Q: The target is the NIF system FeS cluster assembly NifU N-terminal domain-containing protein from Legionellaceae.

Target sequence: MIYNNTVCDYFFSPRHVGIIELNHDLVVVFKNKQKGQGTIEFYMQCGQDRLIQKVCFKTNGNPYLIAGLEWLCRQLKGRALDKVPKIDYQLLIKELDIPVTQYPLALRVVHVFKESLILMNNRLPDEGRHS

Starting minibinder: SKKREEAKKLIKEAEELLKEIAKYLPEDASGVYPEFESLIQMLKDDVKNNPNFGEADLEQVKLQVRVLKQYLQIVKDFNQ

Predicted structure:
């Protein structure tokens, strides 16, 4: 089998391919370029309550990268910034059954996750939320 | 066989899809095209050389066409 069923499930269910317009809402974008491997644009929108309302991405990377980014979006959507799952290299490889040749793409996805959280936390004080 | 002939038609479709995809793969994504090309060649070799070519093998060819169709849409959207 060229692509495993798990990668296919994420690749063919692209709920989070798209953009979020950069306007007055709490929206961040992280752009990542890697020679020969394509460009990633990863968007996150939160509310003042620190809940992740929207996540989406655009990429011209390969199907494994697309599946990884779609998986990432599903892990993040609806979560509070302080309650997102621990996402690391080992988890992504295990969850998507990524072949060894694609391990660098798993590292790219983890990098996108970490940088996007940093960007959003810089917009939202961790303890400054008012009810 | 009927399955082998259907696979040949689908492989031609995959090759056409890859030509279209190439129009949307600039230099920064230049490594993606050879990955698809290699997979298509592997399927071509299987159609030619597998004496027991059957339904499971045809389903792999169908899957590759579906992947290329989905990918084409995704890279088109990237270039908007």
């Amino acid at each position: 089998m060229i692509y495993n069923n798990t990668v296919c499930d994420y690749f063919f269910s692209p709920r989070h391919v798209g953009i979020i317009e950069l306007n007055h809402d709490l929206v961040v974008v992280f752009k990542n370029k890697q020679k020969g491997q394509g460009t990633i644009e990863f968007y996150m929108q939160c509310g003042q309550d620190r809940l992740i309302q929207k996540v989406c991405f655009k990429t011209n990377g390969n199907p494994y990268l697309i599946a990884g980014l779609e998986w990432l979006c599903r892990q993040l959507k609806g979560r509070a910034l302080d309650k997102v799952p621990k996402i690391d290299y080992q988890l992504l490889i295990k969850e998507l059954d990524i072949p060894v040749t694609q391990y660098p793409l798993a590292l790219r996805v983890v990098h996108v996750f970490k940088e996007s959280l940093i960007l959003m936390n810089n917009r939202l004080p961790d303890e400054g939320r008012h009810s | 066989s009927k399955k082998r002939e259907e696979a040949k038609k689908l492989i031609k479709e995959a090759e056409e899809l890859l030509k279209e995809i190439a129009k949307y793969l600039p230099e920064d994504a230049s490594g993606v095209y050879p990955e698809f090309e290699s997979l298509i060649q592997m399927l071509k070799d299987d159609v030619k050389n597998n004496p027991n070519f059957g339904e499971a093998d045809l389903e792999q060819v169908k899957l590759q066409v579906r992947v290329l169709k989905q990918y084409l849409q995704i890279v088109k959207d990237f270039n908007q």

A: All structures and binding effects here are predicted by computation, not measured in a laboratory.

Q: What does the replacement A14S, in the binder's first helix, do?

A: This candidate ranks higher than the starting design and becomes the current lead. Neither alanine nor serine keeps up any contact with the target, so the interface offers no explanation for the gain.

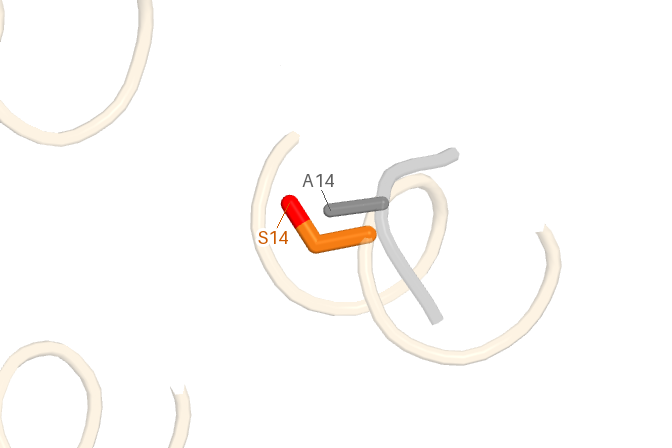
A14S, with the old side chain gray and the new one orange; target residues, blue in these close-ups, are too distant to appear. In every panel, a dashed line is a polar contact in that particular model; the discussion ignores those that don't recur across predictions.

Q: How does Q60L, in the third helix, compare with the current lead?

A: It is predicted to weaken binding, so Q60 stays. The glutamine rests against target M1 and hydrogen-bonds to the backbone of target I2. Leucine has no polar side-chain group to make that bond and loses both contacts, which probably accounts for the drop.

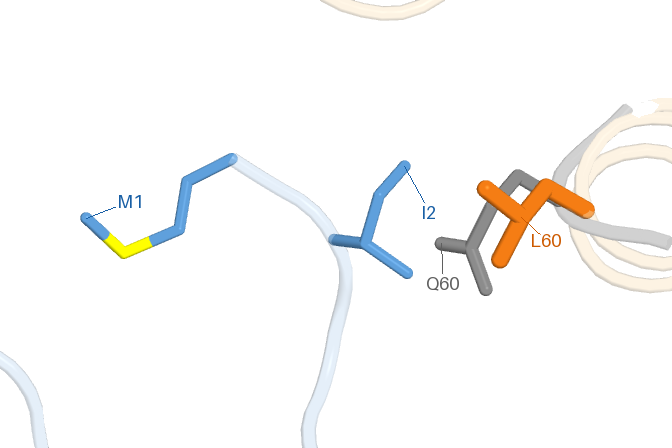
Q60L beside target M1 and I2.

Q: What about P26D, in the loop between the first two helices?

A: The modelled interface improves, and D26 joins the current lead. Proline only grazes target N60, whereas aspartate hydrogen-bonds to it. A carboxylate is a good partner for an asparagine amide, and the new bond plausibly outweighs the losses nearby, where binder D28 gives up a contact with target K33 and a hydrogen bond to T39.

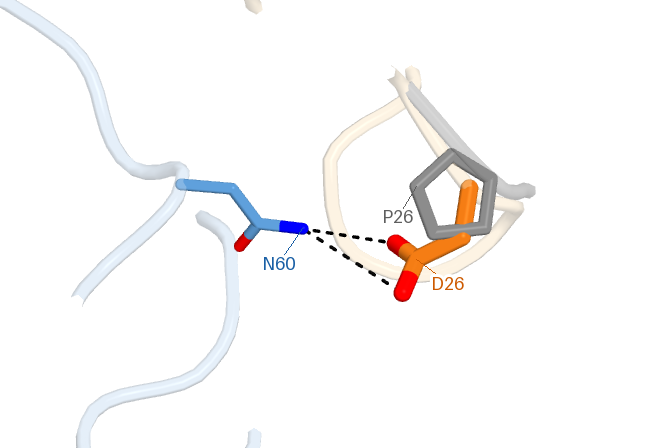
P26D beside target N60.

Q: How does F78L, near the end of the third helix, fare?

A: It ranks about level, and F78 is kept. Phenylalanine lies across target T39, K58, T59 and N60, while its backbone hydrogen-bonds to K58. Leucine loses that bond and settles against target V17, G18 and K58. Binder V75 also leaves N60, and D28 regains K33. The alternative packing seems to compensate.

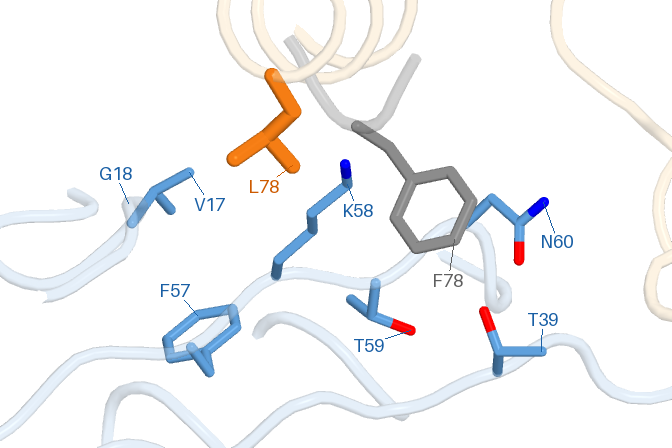
F78L among target V17, G18, T39, K58, T59 and N60.

Q: And L39M, in the second helix?

A: Predicted binding is essentially unchanged, so leucine remains. It touches target Y3, and the longer, more flexible methionine keeps that contact while also reaching M1. Either hydrophobic side chain appears to serve, with no evident reward for the extra reach.

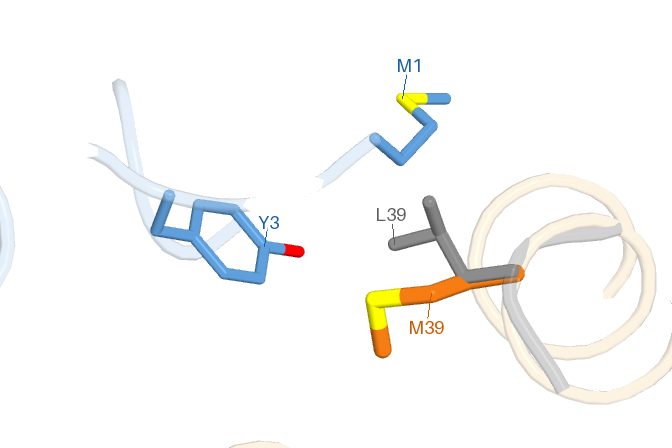
L39M with target M1 and Y3.

Q: What happens with Q64L and D77Q together, both in the third helix?

A: The pair is predicted to strengthen binding, and both enter the current lead. Binder Q64 only brushes target I2 and Y3, while leucine nestles against I2, a natural match of aliphatic side chains. At binder position 77, aspartate's backbone hydrogen bond to target K58 gives way to a glutamine contact with V17. Either replacement could supply the gain, since neither is tried alone.

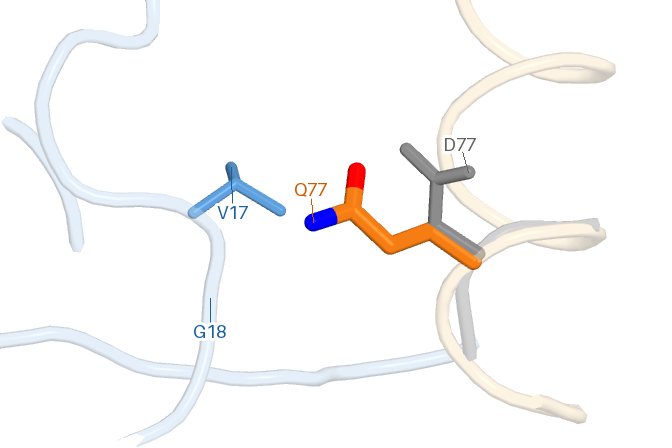
D77Q near target V17 and G18.

Q: What is the effect of R66Q, midway along that helix?

A: The ranking hardly moves, and R66 is retained. Arginine and glutamine both lean on target F12. That suggests the contact can do without a positive charge, perhaps because both side chains offer methylene groups to the ring.

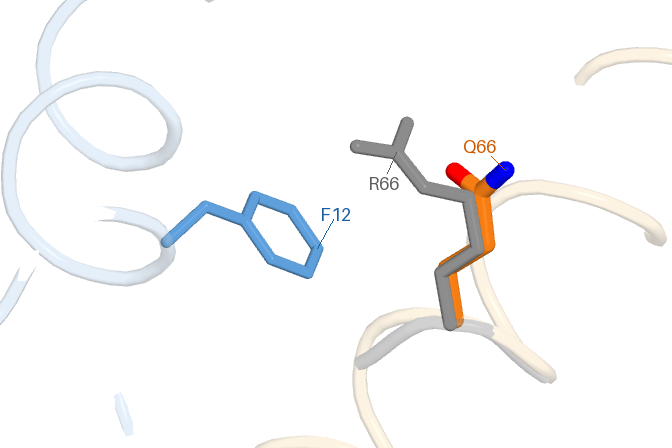
R66Q against target F12.

Q: Back in the loop, what does D28Q do?

A: The modelled interface is about as good as before, and the replacement is not adopted. Binder D28 makes backbone-to-backbone hydrogen bonds with target G36, Q37 and G38. Glutamine preserves them and adds contacts with K33 and G38. The main chain seems to matter more here than the side chain.

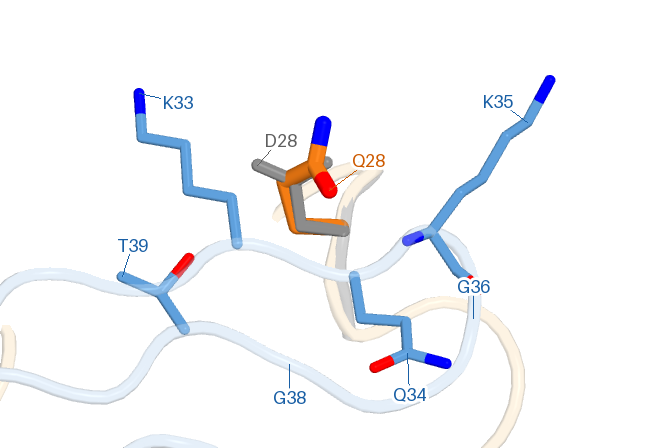
D28Q alongside target K33, G36 and G38.

Q: How about G31T, at the start of the second helix?

A: This candidate roughly ties with the current lead, which keeps its glycine. Threonine preserves the backbone hydrogen bond to target G36, adds a side-chain bond to that residue's backbone and rests against it. Binder S30 also bonds to G36, and binder Q70 reaches target P14. There is evidently room for threonine, though the added contacts bring no predicted benefit.

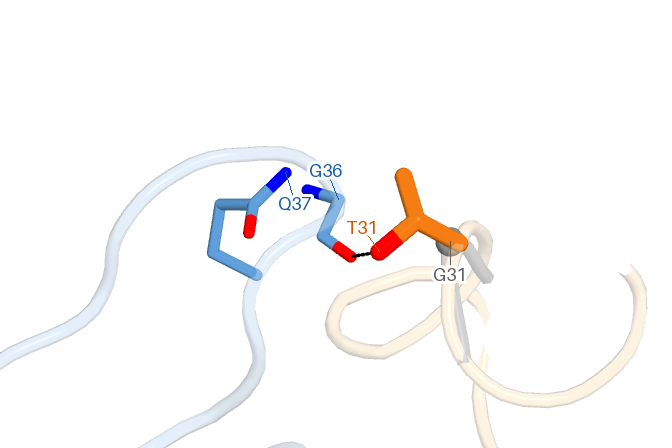
G31T near target G36 and Q37.

Q: What comes of combining the loop replacements E27I and D28E?

A: They leave the ranking much the same, and neither is carried forward. Binder E27 forms a salt bridge with target K35, which isoleucine trades for a glancing contact with G36. Binder E28 retains the backbone bonds to target G36, Q37 and G38 and adds packing with K33 and G38. The salt bridge may be dispensable, or its loss may be offset.

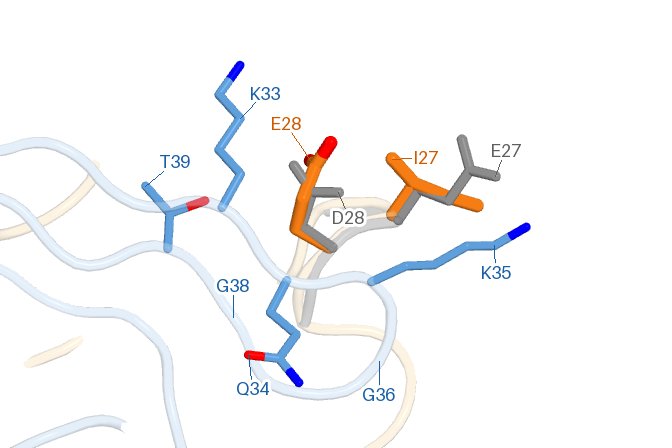
E27I and D28E near target K33, K35, G36 and G38.

Q: Where does a candidate with E35R in the second helix and V75I in the third land?

A: It ranks lower, and both replacements are dropped. Binder E35 hydrogen-bonds to target N62, but arginine, longer and oppositely charged, finds no lasting partner. At binder position 75, isoleucine touches target N60 just as valine does. The lost bond is the likelier cause, although the effects are not separated.

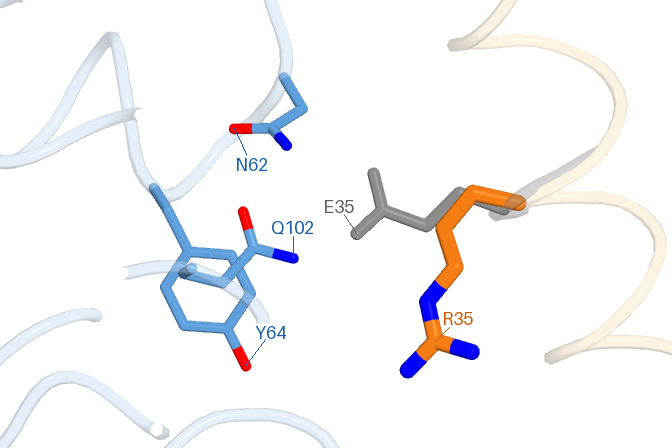
E35R with target N62, Y64 and Q102.

Q: What about A29L in the loop, together with R66V?

A: The modelled interface deteriorates sharply, so the current lead stands. Binder A29 tucks against target N60, and leucine loses that contact. Binder D28 also loses its backbone bonds to target Q37 and G38, and binder L43 parts from target I2. Valine at binder position 66 still meets target F12. A bulky residue may be prying the loop away, but valine, a poor helix former, could contribute too.

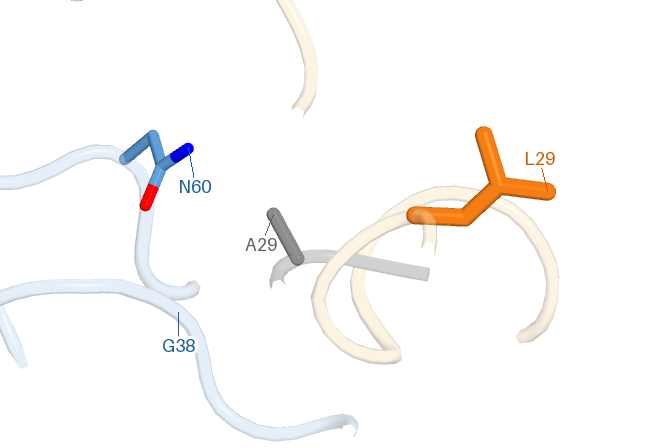
A29L near target G38 and N60.

Q: And A29D with V32I, in the second helix?

A: This pair is predicted to weaken binding greatly and is set aside. Aspartate gives up alanine's contact with target N60 and merely skims G36, while isoleucine keeps valine's contacts with target G61 and N62. Binder Q77 gains a backbone bond to target K58, but the loop loses both the bond from D26 to N60 and those from D28 to Q37 and G38. The similar disruption with leucine suggests that binder position 29 needs to stay small, though neither replacement there is tested alone.

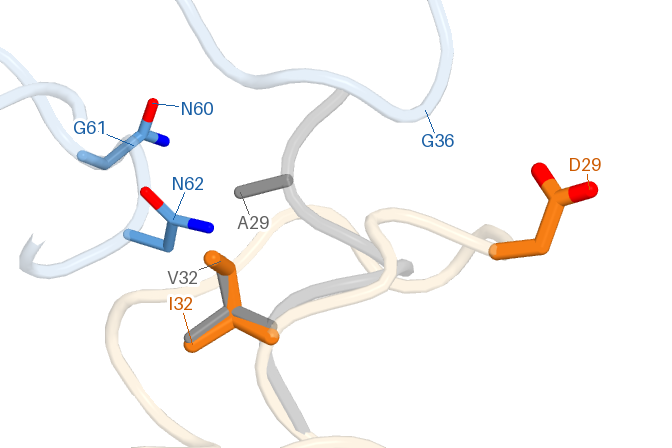
A29D and V32I by target G36, N60, G61 and N62, with the old binder overlaid on the new pose.

Q: How does F78H compare?

A: It ranks lower, and phenylalanine stays. Histidine keeps the backbone bond to target K58 and the packing with K58, T59 and N60. It adds hydrogen bonds to target T39 and the T59 backbone, and binder D28 now touches T39. Since leucine is tolerated here, a hydrophobic side chain seems preferable. Histidine's new bonds may not repay the cost of removing water from its polar ring.

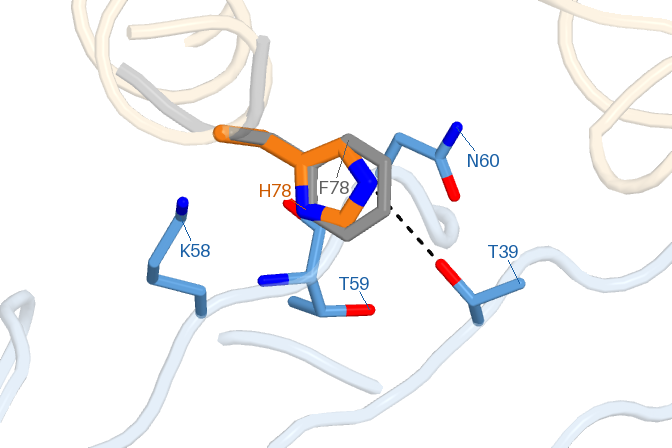
F78H against target T39, K58, T59 and N60.

Q: What does V67M, in the third helix, do?

A: Predicted binding weakens, so V67 is kept. Valine sits among the aromatic target residues Y3, F11 and F12. Methionine touches these and extends to target C8 and P63, while binder Q70 loses its hydrogen bond to the F11 backbone and meets target P14. The longer side chain may crowd a site that valine already fills.

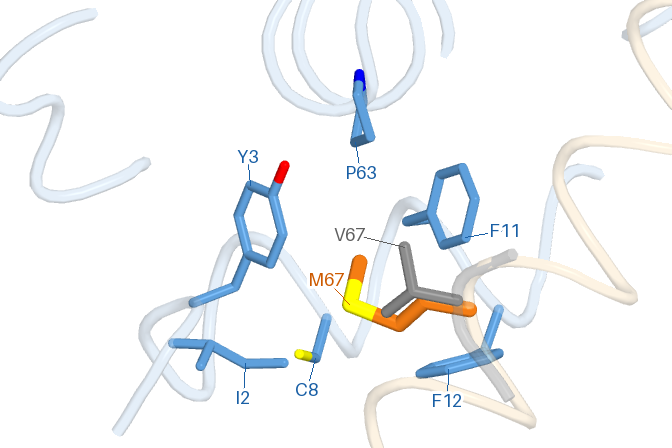
V67M among target Y3, C8, F11, F12 and P63.

Q: What is the result of Q60F combined with F78Q?

A: The candidate ranks far lower and is discarded. The binder adopts a different pose, in which F60 lies against target L107, V110, H111 and K114, away from glutamine's partners M1 and I2. Binder Q78 makes no sustained contact, abandoning the target patch of T39, K58, T59 and N60. Both ends of the third helix lose their original hold, and the blame cannot be assigned to just one replacement.

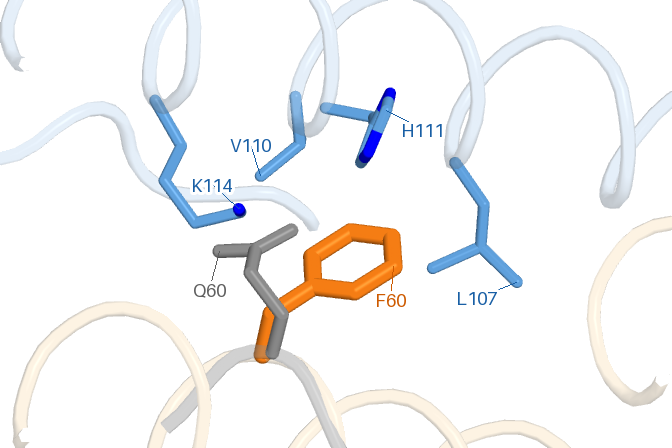
Q60F with target L107, V110, H111 and K114, the old binder superimposed on the new pose.

Q: How do G31P and R66Q fare together?

A: The modelled interface deteriorates, and neither is kept. Proline touches target G36 but loses glycine's backbone bond to it, and binder V32 slips off target G61. Binder Q66 still contacts target F12, while binder D28 gains a contact with K33 and Q77 a backbone bond to K58. R66Q alone makes little difference, which points to proline. Unlike glycine and the tolerated threonine, it has no backbone NH to donate.

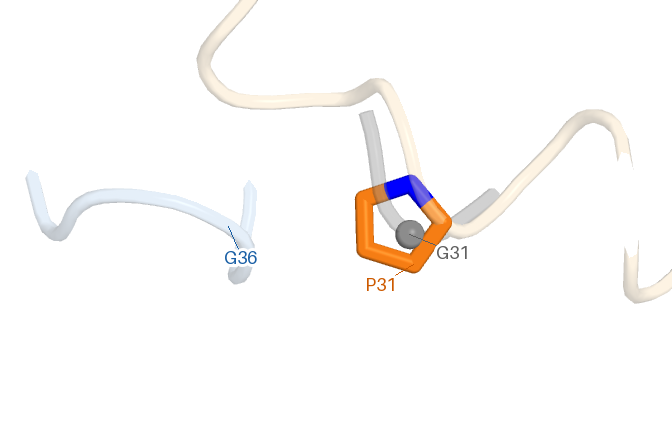
G31P next to target G36.

Q: What about Q60E?

A: It ranks about the same, leaving the current lead in place. Like glutamine, glutamate rests on target M1 and hydrogen-bonds to the I2 backbone. Taken with the leucine result, this suggests that the position needs a hydrogen-bond acceptor of suitable reach, charged or not.

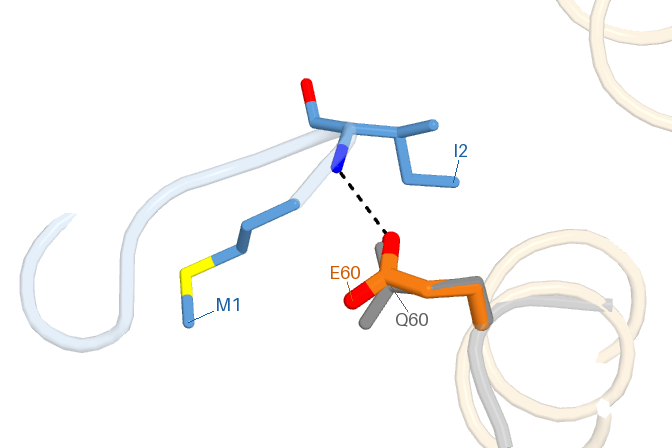
Q60E beside target M1 and I2.

Q: Which design comes out best overall?

A: The one carrying A14S, P26D, Q64L and D77Q. It ranks far higher than the starting design, and its interface is predicted with confidence.

Final sequence: SKKREEAKKLIKESEELLKEIAKYLDEDASGVYPEFESLIQMLKDDVKNNPNFGEADLEQVKLLVRVLKQYLQIVKQFNQ

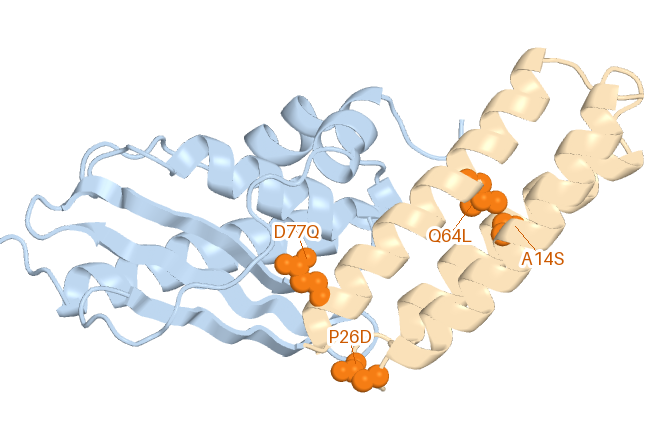
The final complex, with the target pale blue, the binder pale orange and the side chains that differ from the start as orange spheres.

Q: What does this target want from a binder?

A: The predictions favor hydrophobic cover for the target's N-terminal region. Binder L39, L43, L63, L64 and V67 pack around target I2, Y3, C8, F11 and F12, with compact valine preferred to methionine at 67. Further along, binder Y71 hydrogen-bonds to the backbone of target N60 and G61, though it is never varied, and binder position 78 does best with a hydrophobic residue, phenylalanine or leucine, beside target K58.

They also favor a loop held close to the target, with backbone bonds from binder positions 28 and 31 to the target's G36 to G38 stretch and, apparently, a small residue at 29. Well-placed acceptors complete the interface: binder D26 for target N60, glutamine or glutamate at binder position 60 for the target I2 backbone, and probably binder E35 for target N62.

On the binder, the predictions argue against hydrophobic residues at 60, polar ones at 78 and proline at 31. Less certainly, since they appear only in pairs, they disfavor larger residues at 29 and arginine at 35. Extra contacts alone are no guarantee of a better modelled interface, and preserving the existing hydrogen bonds often appears to matter more.